Designing a minibinder for a DUF3892 domain-containing protein

The target is a DUF3892 domain-containing protein from Bacillales: MAEQVVAVRKNGDGDIIELKLSSGQVVDYKQAQQMADNGEIEHVNTFQGRDGDKHLRSDADGDPTNNLDNLPTF

The starting binder is: SAGRRKRHLSEAEKRALVREHFDALALAAEHEGLSSPEAFLNYIGNEFSSLRRGLAYVDYLVDQNPRLRPHERELKRIVREIN

A model of the two together, with the target as the first chain:
């Protein structure tokens, strides 16, 4: 079954650097992007910035409780 | 009142932004499948509290939907205003 993100860790600029999953596993931002691409995390997807970097975002589904920047920090 | 975000817009401020930027927000909402310009504004306010991620998201939108291209600067201005 796919996981969900339950908490995030941010750096001093407010960027998400780590994500805690519903299993209790903590993954870094790049691993979370790979998991999202593989369908292993619900309610998230990735997009490509012009700088060549991939970014993770919550699906635009109208439910703010799933928004990554709205989750608790750890 | 929910004080989780560093920047907090009132409902009146949100409505003013929607009125001022209706075409850009309506097109962006349509692109994402959201129900209204206000829904889009709420989504970006809740999801993109990091300026860097928010600006990258606008780049992505414009690259995915050429009809948003004329609104690029306007959308980035909104992202800066809510951050």
């Amino acid at each position: 079954m796919a996981e969900q993100v339950v908490a995030v860790r941010k750096n001093g600029d407010g960027d998400i650097i780590e994500l805690k999953l519903s299993s209790g596993q903590v993954v870094d931002y790049k691993q979370a992007q790979q998991m999202a691409d593989n369908g292993e995390i619900e309610h998230v997807n990735t997009f490509q910035g012009r700088d060549g970097d991939k970014h993770l975002r919550s699906d635009a589904d109208g439910d703010p409780t799933n928004n990554l920047d709205n989750l608790p920090t750890f | 009142s929910a004080g989780r975000r560093k920047r907090h817009l009132s409902e009146a401020e949100k409505r003013a932004l929607v009125r001022e930027h209706f075409d850009a927000l309506a097109l962006a909402a349509e692109h994402e499948g959201l129900s209204s310009p206000e829904a889009f504004l709420n989504y970006i306010g809740n999801e993109f509290s990091s300026l860097r991620r928010g600006l990258a998201y606008v780049d992505y939108l414009v690259d995915q939907n050429p009809r948003l291209r004329p609104h690029e600067r306007e959308l980035k201005r909104i992202v800066r205003e809510i951050n």

Every structure and binding effect described here is computed rather than measured.

1. If Glu32Asn + Ala56Gly + Tyr60Lys went into the binder, would the predicted complex be more or less stable? Much less stable. In the starting binder, Glu32 on helix 1 forms a salt bridge with target Arg57, while Ala56 and Tyr60 on helix 3 rest against target His55 and Phe47. The variant cannot be placed reliably, plausibly because it gives up both charge pairing and packing. The starting design remains the current lead.

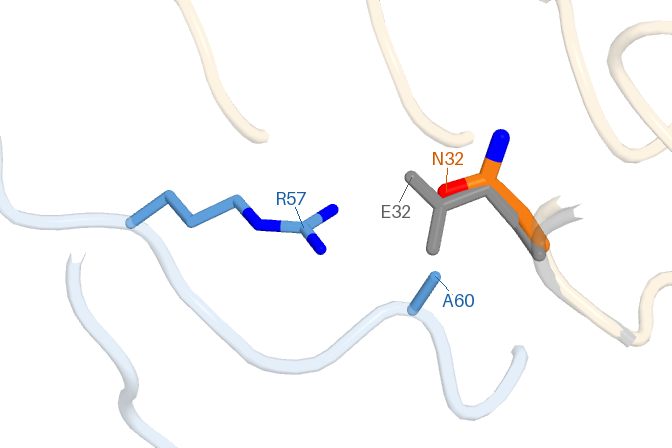
Glu32Asn is overlaid on the earlier pose near target Arg57 and Ala60, with the old side chain gray, the new one orange and target residues blue. Each close-up shows one of several predicted models, with close polar atoms joined by dashes; the text counts only contacts that most of the models share.

2. Does Lys6Leu + Leu17Tyr + Glu47Asp improve the modelled fit to the target? Yes, predicted binding improves, and this becomes the current lead. Of these binder positions, only 47, on helix 2, steadily touches the target. The shorter Asp47 keeps hydrogen bonds to target Ser58 and Leu68, and the backbones of binder Asn46 and Phe48 gain bonds to target Asp69. Shortening may let this segment settle closer, though the other swaps could contribute.

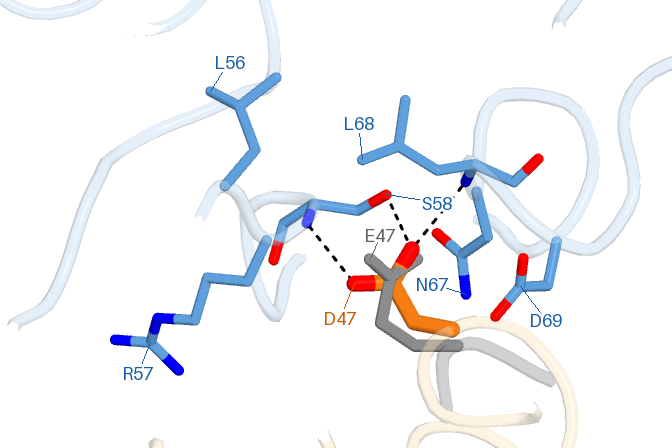
Glu47Asp is shown with target Arg57, Ser58, Asn67, Leu68 and Asp69.

3. Would Asp47Thr + Arg53Trp + Tyr60Asn be expected to mature affinity? No, predicted affinity erodes sharply. In the current lead, Arg53 on helix 3 pairs with target Asp69 and hydrogen-bonds to the backbone of target Leu56. Tryptophan cannot supply that charge, and the binder also loses the Asp47 carboxylate and the Tyr60 ring. No dependable binding arrangement emerges.

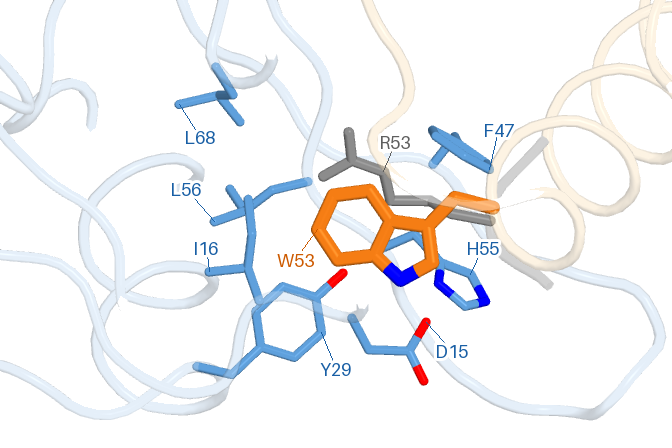
Arg53Trp is shown among target Tyr29, Phe47, His55 and Leu56.

4. Is Tyr43Glu + Asn46Gln + Arg53Phe likely to harm binding? Yes, it is predicted to be very harmful. On binder helix 2, Tyr43 hydrogen-bonds to target Arg57 and Ser58, and Asn46 lies against target Asn67 and Asn70. Altering both while removing the charge of binder Arg53 may weaken too many anchors, though the variant's placement is too uncertain to tell.

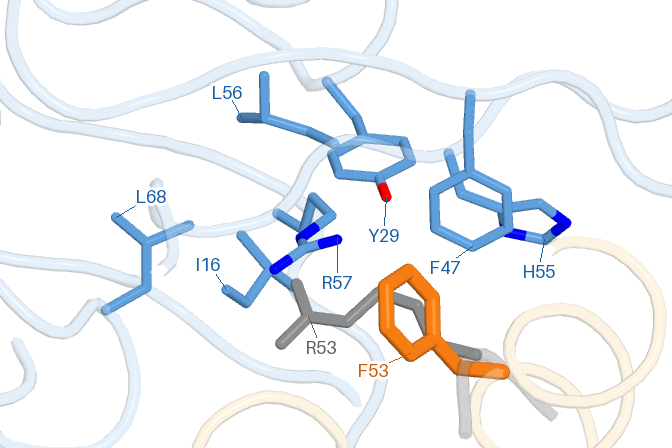
Arg53Phe is shown near target Ile16, Tyr29, His55 and Leu56.

5. With Ser50Thr + Ala56Gly + Tyr60Gln, would the modelled complex gain or lose stability? It loses a great deal, and no convincing docked structure results. In the current lead, loop residue Ser50 hydrogen-bonds to target Asp15. Threonine adds a methyl group there, glycine may loosen helix 3, and glutamine offers target Phe47 no aromatic partner. Any of these could matter.

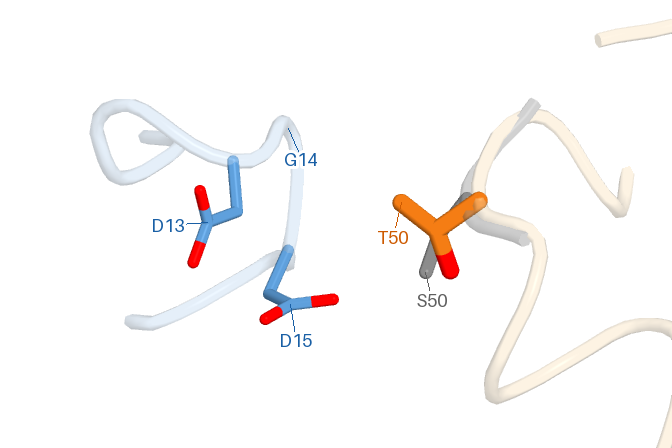
Ser50Thr is shown beside target Asp13, Gly14 and Asp15.

6. Does Leu34Ile + Asp47Ser + Ala56Gln improve complementarity at the interface? No, predicted binding worsens greatly. Binder loop residue 34 still meets target Ala60, and Gln56 adds a hydrogen bond to target Asp51. However, binder Ser47 only grazes target Ser58 and Leu68, where aspartate makes hydrogen bonds, and binder Phe48 loses its backbone bond to target Asp69. The new contacts apparently cannot make up for that network.

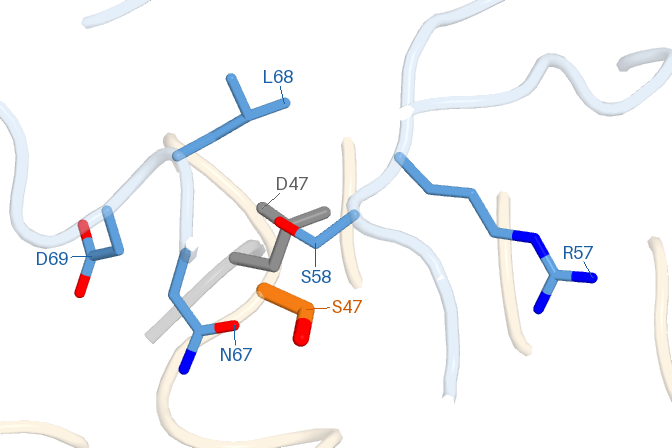
Asp47Ser is shown with target Arg57, Ser58, Leu68 and Asp69.

7. Would Ser49Glu + Ala56Val + Glu72Gln count as an affinity-maturing change? No, computed affinity falls steeply. Binder loop residue Ser49 hydrogen-bonds to target Asp69, whereas glutamate lies against target Ile16 instead, perhaps repelled by the aspartate. On binder helix 4, Gln72 loses the salt bridge to target Arg50. Binder Val56 touches more of the target than alanine does, yet the variant still fares poorly.

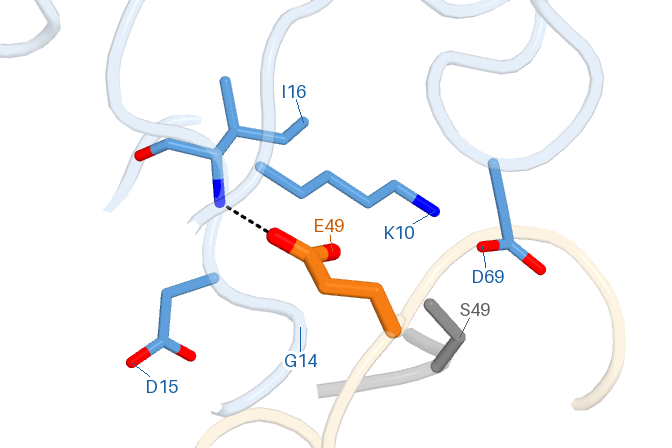
Ser49Glu is shown near target Lys10, Asp15, Ile16 and Asp69.

8. Is Tyr43Arg + Asn46Asp + Glu72Val likely to hurt binding? Yes, the prediction is severe harm. The variant has no trustworthy position on the target, so only the old contacts offer clues. Binder Arg43 would put a positive charge beside target Arg57, Asp46 a negative one near target Asp69, and Val72 cannot pair with target Arg50.

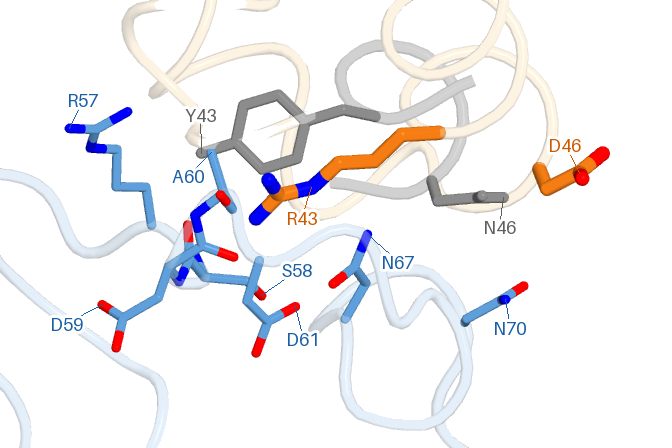
Tyr43Arg + Asn46Asp is overlaid on the earlier pose near target Arg57, Ser58, Ala60, Asn67 and Asn70.

9. If the binder took on Glu38Phe + Gly45Ile, would the predicted complex be more or less stable? Much more stable, and this variant becomes the current lead. Neither helix 2 position holds a steady target contact before or after, so contacts do not explain the gain. Replacing a flexible glycine might stiffen the helix carrying binder Tyr43, Asn46 and Asp47, but neither swap is tested alone.

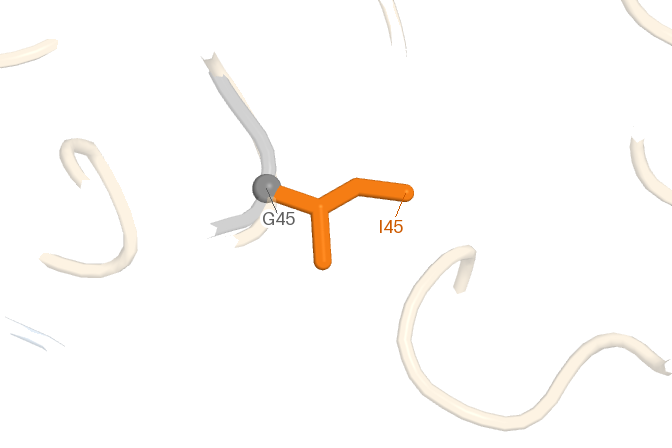
Gly45Ile is shown with no target residue close enough to draw.

10. Does Asp47Glu + Ser50Ala + Arg52Ser make the surfaces a better match? No, predicted binding worsens. Binder Glu47 keeps the hydrogen bonds of aspartate, but neighboring Asn46 loses its backbone bond to target Asp69. At target Asp15, binder Ala50 gives up a hydrogen bond, and Ser52 on helix 3 replaces a salt bridge with a hydrogen bond. A looser hold on either target aspartate could account for the decline.

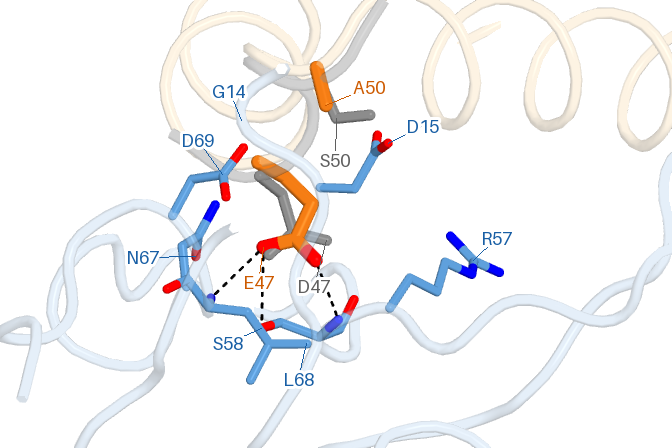
Asp47Glu + Ser50Ala is shown with target Asp15, Ser58, Leu68 and Asp69.

11. Would Leu55Phe + Val62Ala + Asn65Asp be considered affinity-maturing? Yes, predicted affinity rises, and all three swaps join the current lead. On binder helix 3, position 55 has no lasting target contact and position 62 only brushes target Arg50, before and after. Loop position 65 also stays unengaged. Binder Arg69 no longer sits close to target Arg50, which may ease repulsion, but the contacts otherwise explain little.

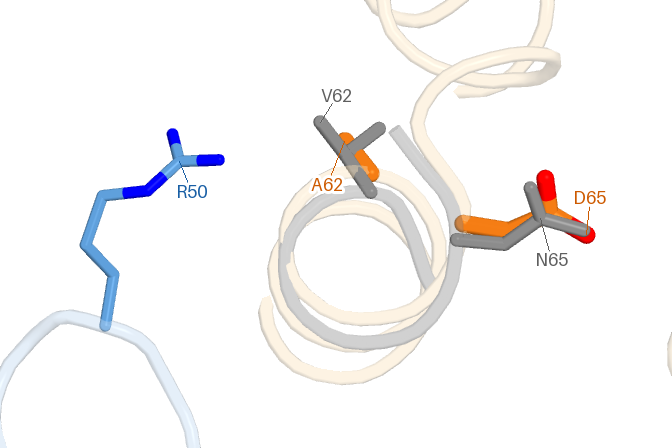
Val62Ala + Asn65Asp is shown with target Arg50.

12. Is Glu32Leu + Arg53Ile + Glu72Gln likely to damage binding? Yes, heavy damage is predicted. Each swap removes a charge that forms a salt bridge in the current lead, with target Arg57, Asp69 and Arg50 respectively. The variant finds no clear seat on the target, suggesting that these pairs together help orient the binder.

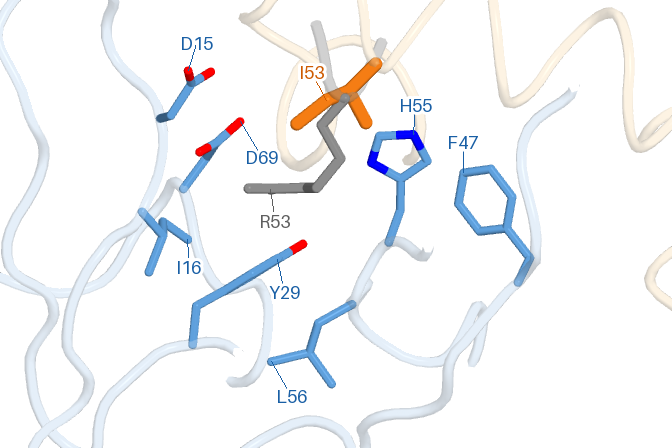
Arg53Ile is shown among target Asp15, His55, Leu56 and Asp69.

13. Would Tyr43Ser + Arg53Leu + Glu72Leu leave the computed complex more or less stable? Far less stable, with the binder's position unresolved. Serine is probably too short to reach target Arg57 and Ser58 as binder Tyr43 does. The leucines suit helices, but offer no opposite charge to target Asp69 or Arg50.

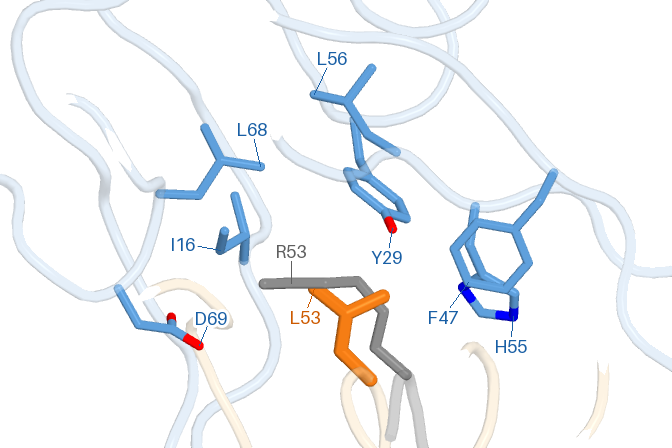
Arg53Leu is overlaid on the earlier pose near target His55, Leu56 and Asp69.

14. Does Ser50Thr + Glu72Met improve complementarity with the target? No, predicted binding becomes much worse. Binder Thr50 leans on target Gly14 and Asp15 but lacks serine's hydrogen bond. Binder Met72 hardly reaches target Arg50, and binder Asp59 loses its own salt bridge to that arginine. Simple packing seems a poor substitute for polar bonds here, although the swaps' effects cannot be separated.

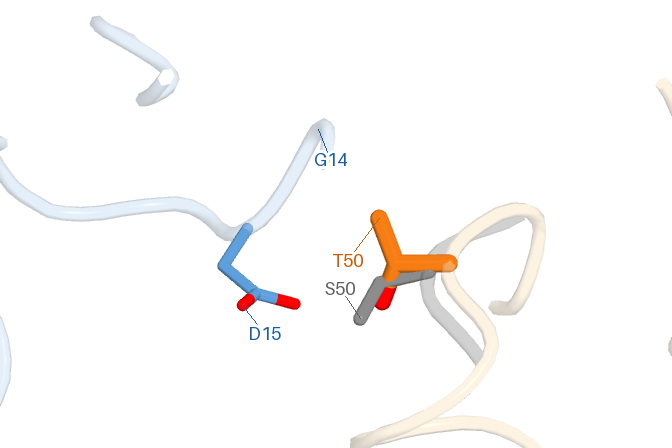
Ser50Thr is shown beside target Gly14 and Asp15.

15. Is Ile45Tyr + Ser49Ala likely to be harmful? Yes, binding is expected to suffer badly. Binder Ala49 keeps the backbone hydrogen bond to target Asp69 but has no hydroxyl for the side-chain bond. Binder Ile45 skims that same aspartate in the current lead, while Tyr45 makes no steady contact. The cost may come from the missing hydroxyl, an indirect effect on helix 2, or both.

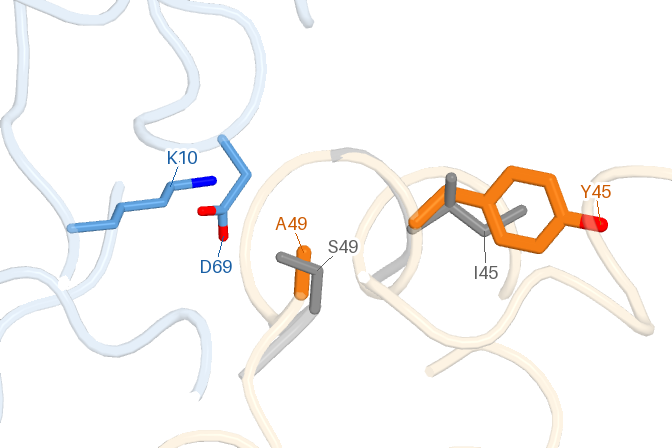
Ile45Tyr + Ser49Ala is shown with target Lys10 and Asp69.

16. Would Tyr43Gln + Asn46Phe + Glu72Asp mature affinity? No, modelled affinity drops substantially. Binder Gln43 still bonds to the target backbone but loses target Arg57, and Phe46 trades contact with target Asn67 for Pro64. Binder Asp72 keeps its negative charge yet no longer pairs with target Arg50, which suggests that reach matters as well as charge.

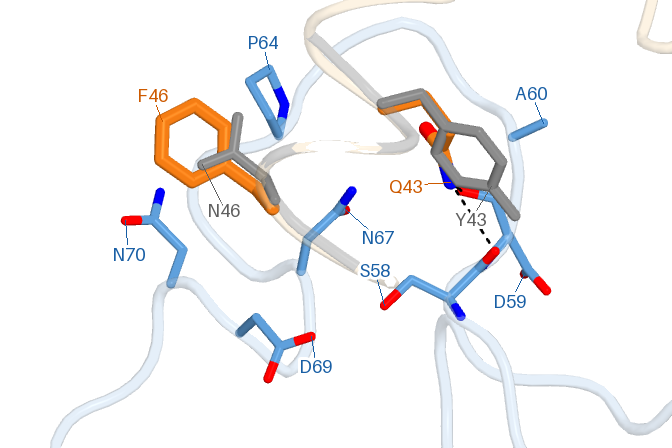
Tyr43Gln + Asn46Phe is shown with target Ser58, Ala60, Pro64, Asn67 and Asn70.

The best design is variant 11, which carries Lys6Leu + Leu17Tyr + Glu38Phe + Gly45Ile + Glu47Asp + Leu55Phe + Val62Ala + Asn65Asp. Its interface is confidently modelled, and it is predicted to bind far better than the start.

Its sequence is: SAGRRLRHLSEAEKRAYVREHFDALALAAEHEGLSSPFAFLNYIINDFSSLRRGFAYVDYLADQDPRLRPHERELKRIVREIN

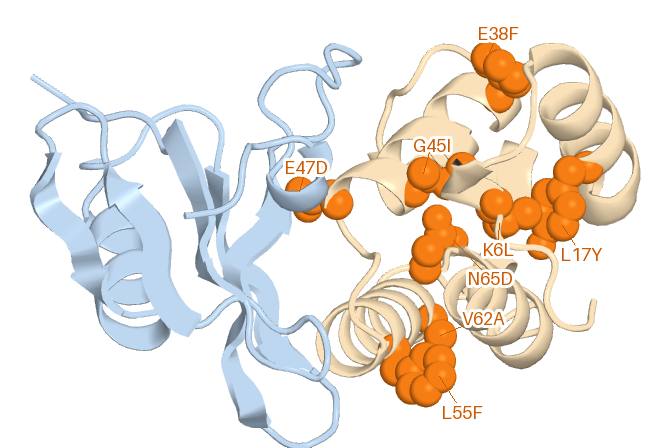
The final complex is shown with the target pale blue, the binder pale orange and side chains that differ from the start as orange spheres.

The predictions favor a binder with a precise polar center. Binder Asp47 bonds to target Ser58 and Leu68, the small hydroxyls of Ser49 and Ser50 meet target Asp69 and Asp15, and positively charged Arg53 pairs with target Asp69. Around this center they favor aromatic rings, with binder Tyr43 against target Ser58 and Ala60, and binder Phe48, Tyr57 and Tyr60 around target Phe47. The target's arginines call for acids that can reach them: binder Glu32 for target Arg57, and binder Asp59, Asp63 and Glu72 for target Arg50.

The predictions disfavor variants that strip these charges, rings or hydroxyls, although swaps always come in groups, so individual costs remain inferences. The favored variants preserve this chemistry, shortening the acid at binder position 47 and otherwise changing only residues with little or no target contact.